Engineer: A tryptophan on a strand, near a loop rich in arginine and proline, marks this site on a DUF5655 domain-containing protein from Planococcus.

The target is: MEKNEREFFVAMPAVIPIYERLTDSISAVVPQVRLEVRKSQISFIGKRVFAAAWLPPRKIKGRPEHYLIVTLWLGHPLQSPRIAEAAPINPGRWANHVILANESEVDDELLGWIAEALKFSQH

The starting minibinder is: MTFEEAREYFVSHFLSPEDRAAAERKFDRLRRRYEAIRAAIGDDDPDALWDALEDAVEEMRREFDAEGLESSTPNPFLFSWLLDFLLDQ

In silico complex, binder last:
Amino acid sequence: MEKNEREFFVAMPAVIPIYERLTDSISAVVPQVRLEVRKSQISFIGKRVFAAAWLPPRKIKGRPEHYLIVTLWLGHPLQSPRIAEAAPINPGRWANHVILANESEVDDELLGWIAEALKFSQH
Amino acid sequence: MTFEEAREYFVSHFLSPEDRAAAERKFDRLRRRYEAIRAAIGDDDPDALWDALEDAVEEMRREFDAEGLESSTPNPFLFSWLLDFLLDQ
């Protein structure tokens, strides 16, 4: 992890192993992926931003003590119990939020959705 | 989506009439701030635009927290959506 990535996770260092698995997995399937560290998110960029990782802005009752949020931009809402929220941004553009509480949740299903988001971002 | 549609979407996440009225006022102020940011920065510096919009949305979220309105929203991703909406304009 780069210095700015470590600084991003100062508020919740417990999710760093999840984030590192996520970035390693994305890099393996999208070799030219770029990361941009912003104040509120870390963006995964191919031609355009296709996914982001970020921290919950505050503790939410009923959710894990520590978790990473992954956002996937797609032309449709994902239909899965793993989607914590799917929100319309524009006609044919949706933000899909996935909560990751452990490394094993970075799996083939998630990576398949990330690949779909990459494909969507190129249109 | 238009700002009017986004306003309706944002406000719909608040259940009480008092919380919806506060959300309306804060959204309208955010829209005015967005217009000022776009006038000052334009399209010449996309990183500066991103940073300014992040700050505006984060300030609004903190105001909701300070006024005790954060617990009344059923959607914890709402401010992330708000930033996405503004960036997509």

Analyst: Both the structures and the changes in binding are computed predictions, with nothing measured. Each trial makes swaps in the binder and is compared with the reference, the best design so far. The partners a binder residue touches are always the target's.

Engineer: The first trial is Y9T/D65Y/D84N. Binder Y9 rests on target P88, D65 pairs with R58, and D84 touches W73 and I89, hydrogen-bonding to W73. What happens?

Analyst: It ranks lower. T9 and Y65 have no lasting contacts, and N84 keeps its packing without the hydrogen bond. Any of these losses could contribute.

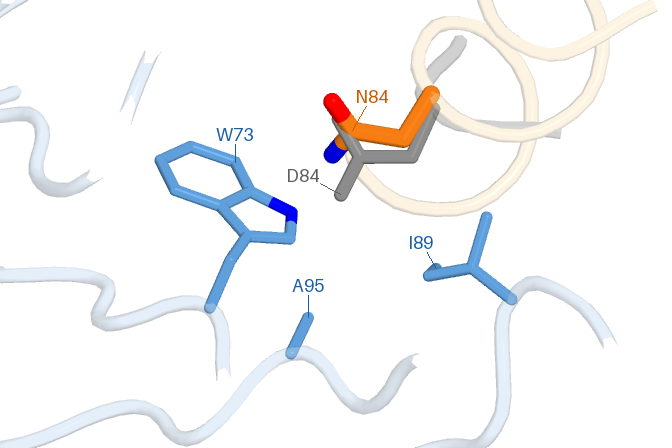
D84N near target W73, I89 and A95, with the old side chain gray, the new one orange and target residues blue. Each close-up shows one of several predicted models, with close polar atoms joined by dashes; a bond that most other predictions lack is treated as absent in the text.

Engineer: What about Y9F/F77Y? Y9 touches P88, while F77 sits among target W54, R63, I69, A84, E85 and H97.

Analyst: The predicted effect is negative. Both rings keep their neighbours, and Y77 adds a hydrogen bond to R63, so the contacts don't explain the drop.

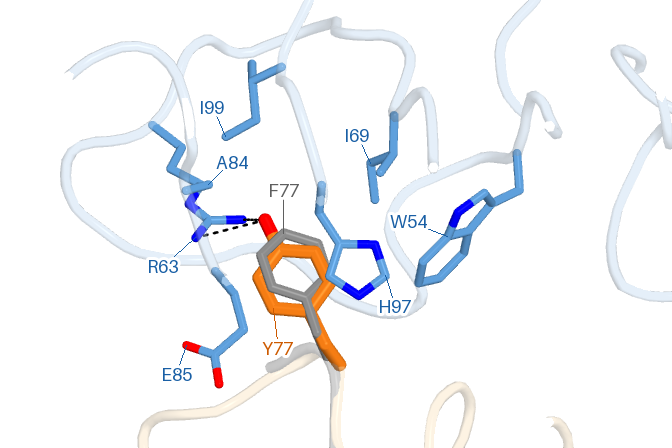
F77Y among target W54, R63, I69, E85 and H97.

Engineer: And M1E/E70R? M1 has a backbone hydrogen bond to target N90, and E70 lies against R58 in a salt bridge.

Analyst: The ranking is about the same. Neither new residue holds a partner, suggesting that these loop contacts are dispensable, though binder W81 gains contact with I89.

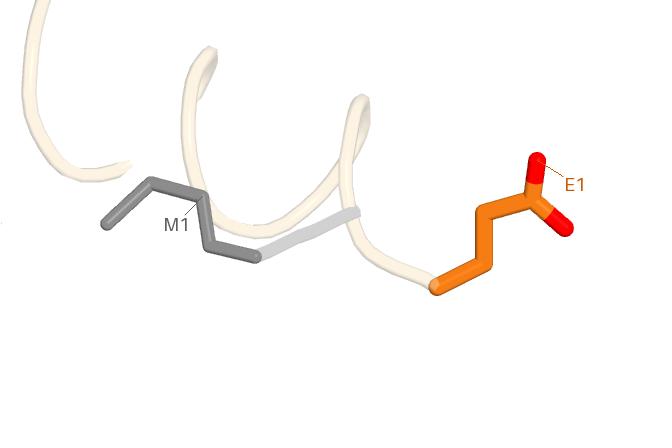
M1E, with the old binder laid onto the new pose and no target residue close enough to draw.

Engineer: Next is E54Q/P76L/F85L. Binder E54 lies against K39 and S40, hydrogen-bonding to the serine's side chain and backbone. P76 touches I60, and F85 grazes I89.

Analyst: This is predicted to destabilize the complex severely. The binder cannot be placed with confidence, so there are no contacts to explain why.

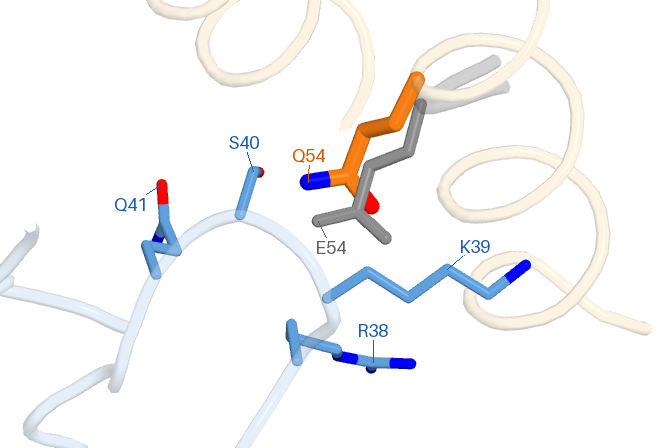
E54Q laid onto the earlier design's pose, near target R38, K39, S40 and Q41.

Engineer: How does E70S/W81E/D84E fare? E70 pairs with R58, W81 hydrogen-bonds to the target backbone at P88, and D84 bonds to W73.

Analyst: It ranks far lower. E81 reaches A87 and I89 and bonds to H97, but S70 loses the salt bridge and E84 the W73 bond. The longer acid at 84 may misplace its carboxylate, though that swap isn't isolated.

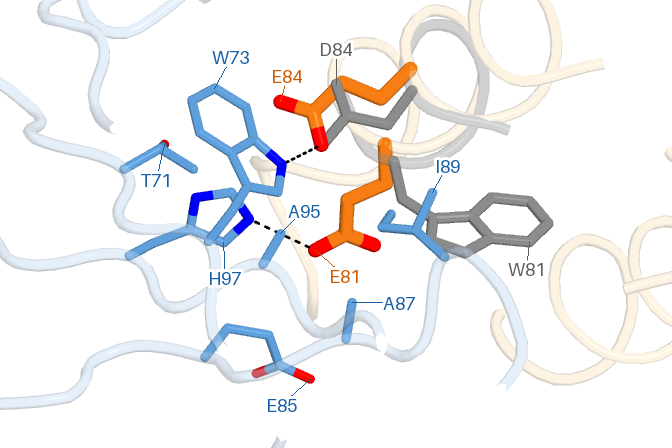
D84E and W81E near target W73, A87, I89 and H97.

Engineer: Take W50H/E70D. W50, on helix 3, lies against target R38 and Q41, and E70 pairs with R58.

Analyst: Predicted binding hardly changes. H50 keeps only R38, and D70 retains the salt bridge. The smaller side chains apparently preserve enough.

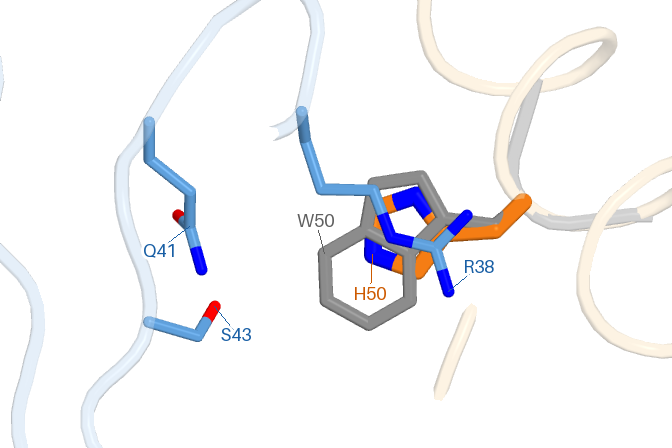
W50H beside target R38, Q41 and S43.

Engineer: And Y9R/F85H, where Y9 rests on P88 and F85 only brushes I89?

Analyst: That is expected to reduce affinity. The new residues make much the same contacts, leaving the cause unclear. Perhaps the original aromatics support the binder's own fold.

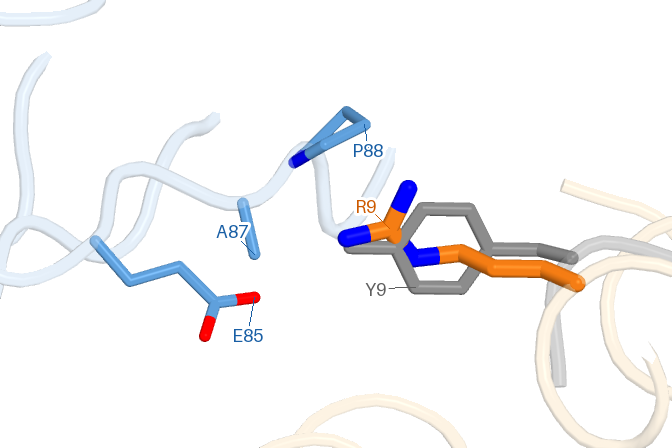
Y9R near target E85, A87 and P88.

Engineer: Consider M1N/F77I/S80L. M1 bonds to N90, F77 fills its pocket, and S80 touches target W54.

Analyst: The predicted effect is strongly negative. N1 adds hydrogen bonds to the target backbone and L80 still meets W54, but I77 loses W54, R63 and A84. A branched side chain probably fills that pocket less well than a flat ring.

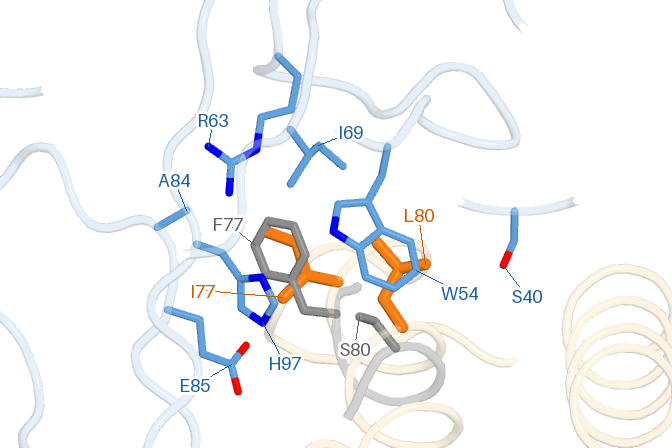
F77I and S80L with target W54, R63, I69, E85 and H97.

Engineer: What of R61F/D84N? R61 leans on target P57, and D84 holds W73 and I89.

Analyst: It is predicted to weaken binding greatly. F61 only skims R58, N84 scarcely reaches Q41 and W73, and binder E70 loses its salt bridge. Aspartate may accept the tryptophan's hydrogen bond better than asparagine, but either swap could be responsible.

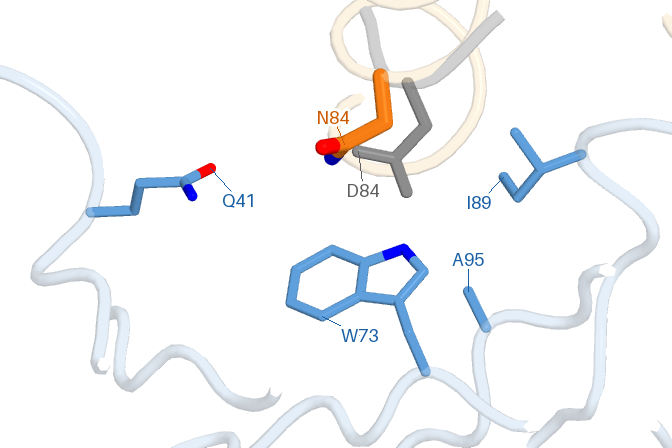
D84N near target Q41, W73, I89 and A95.

Engineer: Then E54H/D88L. E54 bonds to S40, while D88 touches I89, hydrogen-bonds to N90 and pairs with R93.

Analyst: This ranks far below the reference. H54 keeps a bond to the S40 side chain but loses its backbone, and L88 retains only I89. Both acids plausibly supply polar contacts that packing cannot replace.

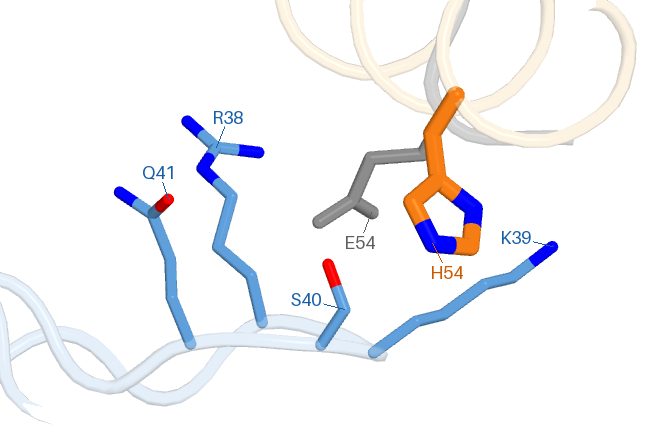
E54H beside target R38, K39, S40 and Q41.

Engineer: How about R61W/F85W? R61 contacts P57, and F85 is at the edge of I89.

Analyst: The predicted effect is neutral. Both tryptophans make only glancing contact, and binder E58 gains a salt bridge to K39. These peripheral positions seem to have room for bulk.

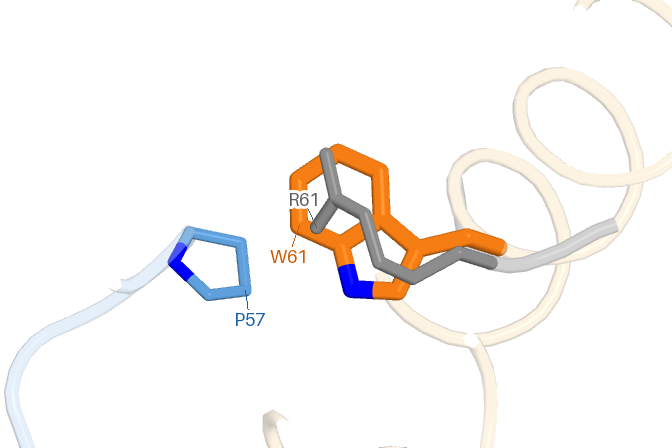
R61W beside target P57.

Engineer: Next is H13K/W81D. H13 has no regular partner, and W81 bonds to the P88 backbone.

Analyst: The pair is predicted to strengthen binding and becomes the reference. K13 forms a salt bridge with target E85, while D81 touches A87 and hydrogen-bonds to H97. D81 also sits near E85, so the lysine may offset repulsion between the acids. Neither swap can be credited alone.

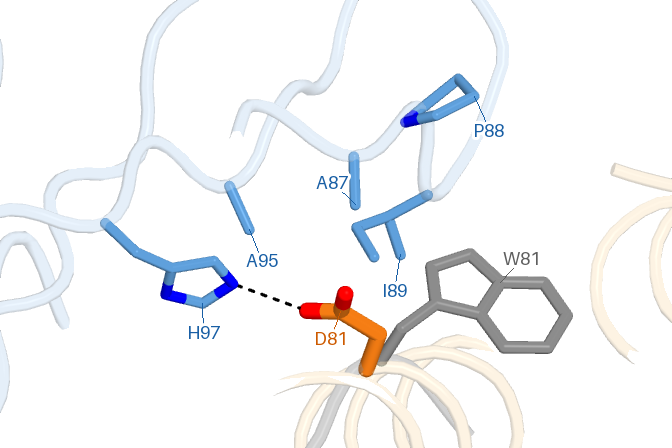
W81D near target A87, P88, I89 and H97.

Engineer: From there, Y9S/E54A/D81E? Y9 now bonds to target E85 and covers A87 and P88. E54 holds K39 and S40, and D81 bonds to H97.

Analyst: Expect a large reduction in affinity. S9 and A54 fall out of contact, and K13 loses its salt bridge, although E81 keeps the H97 bond. The two shortened side chains probably cannot reach their partners.

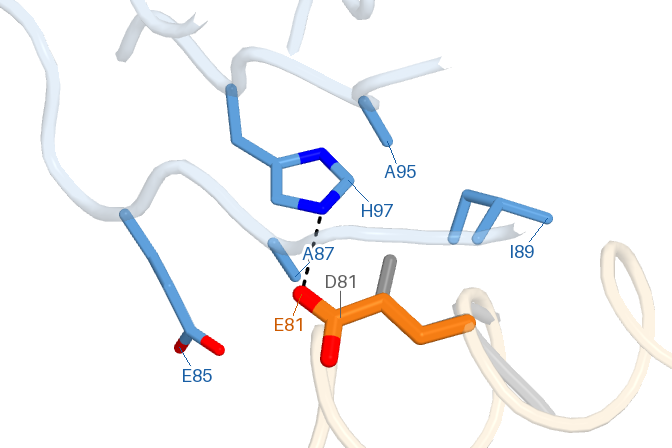
D81E near target E85, A87, I89 and H97.

Engineer: And E70D/S80N? In this reference E70 has no stable contact, and S80 touches W54.

Analyst: It ranks about level, so the reference stays. D70 pairs with R58, and N80 adds a bond to the S40 backbone. The cost of shedding water may cancel those polar gains.

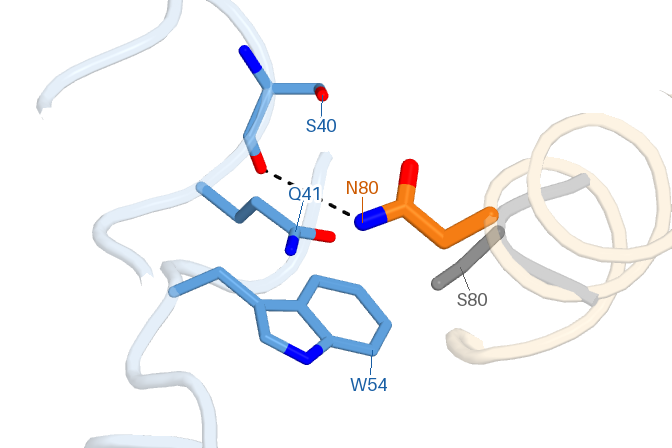
S80N with target S40, Q41 and W54.

Engineer: What does D65E/P74S do? D65 pairs with R58, and P74 lightly brushes target I60, K61 and R63.

Analyst: Expected affinity is essentially unchanged. E65 loses the salt bridge, which suggests it matters little, and S74 remains barely in contact.

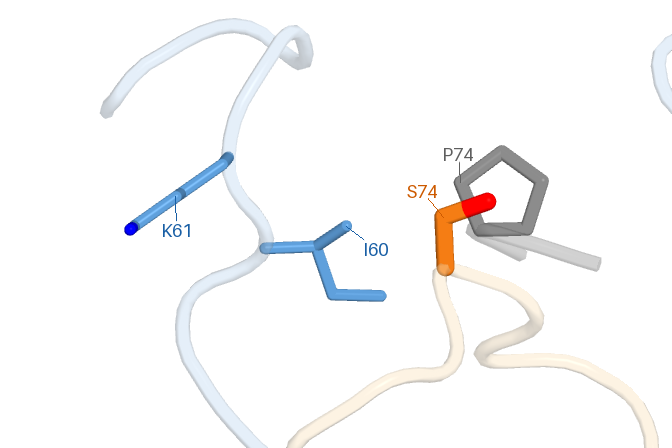
P74S near target I60 and K61.

Engineer: Now E58D/P74S/N75Y. Binder E58 has no persistent partner, P74 grazes the target loop, and N75 hydrogen-bonds to R63.

Analyst: This is predicted to stabilize the complex, and all three swaps enter the reference. Y75 lies against P57, R58 and I60, bonding to R58 and, through its backbone, R63. S74 bonds to E85, while D58 stays unengaged. The ring's broad packing is a plausible cause, though it is never tried alone.

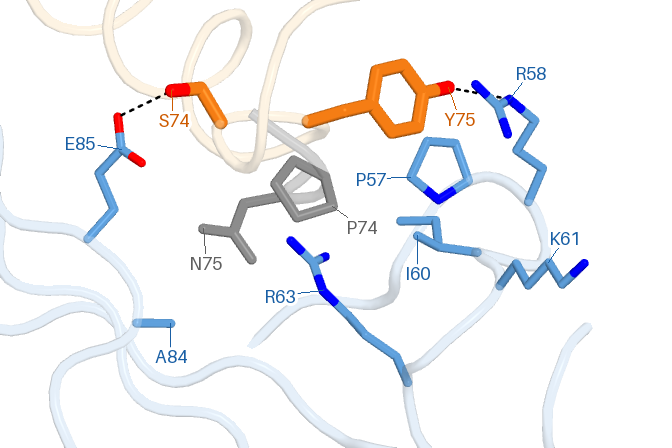
N75Y and P74S with target P57, R58, I60, R63 and E85.

Engineer: What about W50Q/R61I/S74H? W50 covers R38 and Q41, R61 touches P57, and S74 bonds to E85.

Analyst: It ranks much lower. Q50 keeps only R38, and I61 loses contact. H74 trades E85 for I60, R63 and a bond to Y67, while binder Y75 leaves P57. The bulkier histidine may shift the loop.

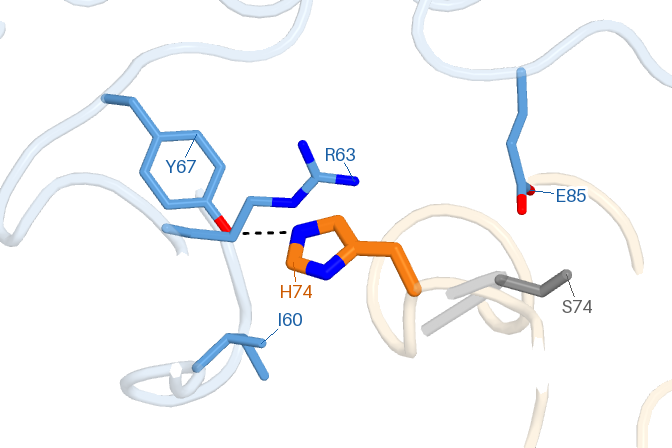
S74H among target I60, R63, Y67 and E85.

Engineer: And P76M/F77H/S80I? P76 touches target W54, P57 and I69, F77 occupies its pocket, now including I99, and S80 meets W54.

Analyst: Binding is predicted to weaken sharply. M76 and I80 find new neighbours, but H77 keeps only W54, E85 and H97. A smaller, polar ring probably suits the pocket's isoleucines poorly, though the other swaps may contribute.

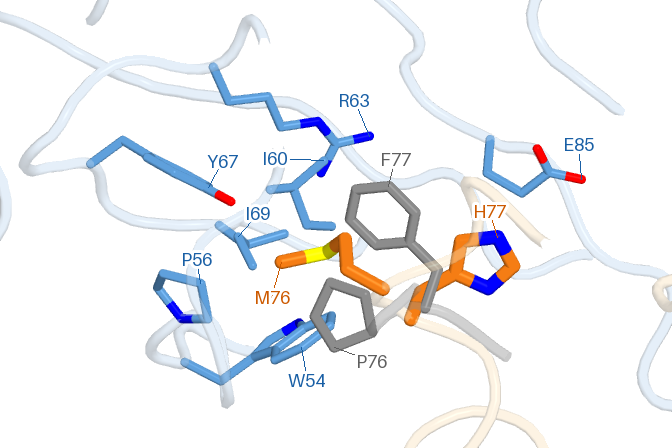
F77H and P76M with target W54, P56, I60, I69 and E85.

Engineer: Which design is best overall?

Analyst: The one carrying H13K/E58D/P74S/N75Y/W81D, which ranks far higher than the start and has a confidently predicted interface.

Its sequence is: MTFEEAREYFVSKFLSPEDRAAAERKFDRLRRRYEAIRAAIGDDDPDALWDALEDAVDEMRREFDAEGLESSTSYPFLFSDLLDFLLDQ

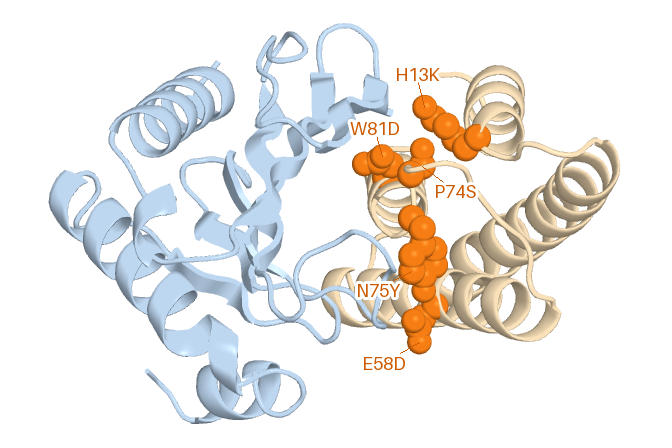
The final complex, with the target pale blue, the binder pale orange and side chains that differ from the start as orange spheres.

Engineer: So what does this target want from a binder?

Analyst: The predictions favor phenylalanine at binder position 77, against target W54, I69 and I99, with proline at 76 and tyrosine at 75 covering the loop around P57. They favor lysine at 13 and serine at 74 facing target E85, and tyrosine at 9 over P88. Acids surround this core: glutamate at 54 for S40, and aspartates at 81 for H97, 84 for W73 and 88 for N90 and R93.

Because the swaps come in groups, each preference is an inference. Binder position 70 looks tolerant, and extra hydrogen bonds alone promise little. The predictions argue against a polar or branched residue at 77, longer acids at 81 or 84, removing the charge at 54, 84 or 88, and replacing the tyrosine at 9.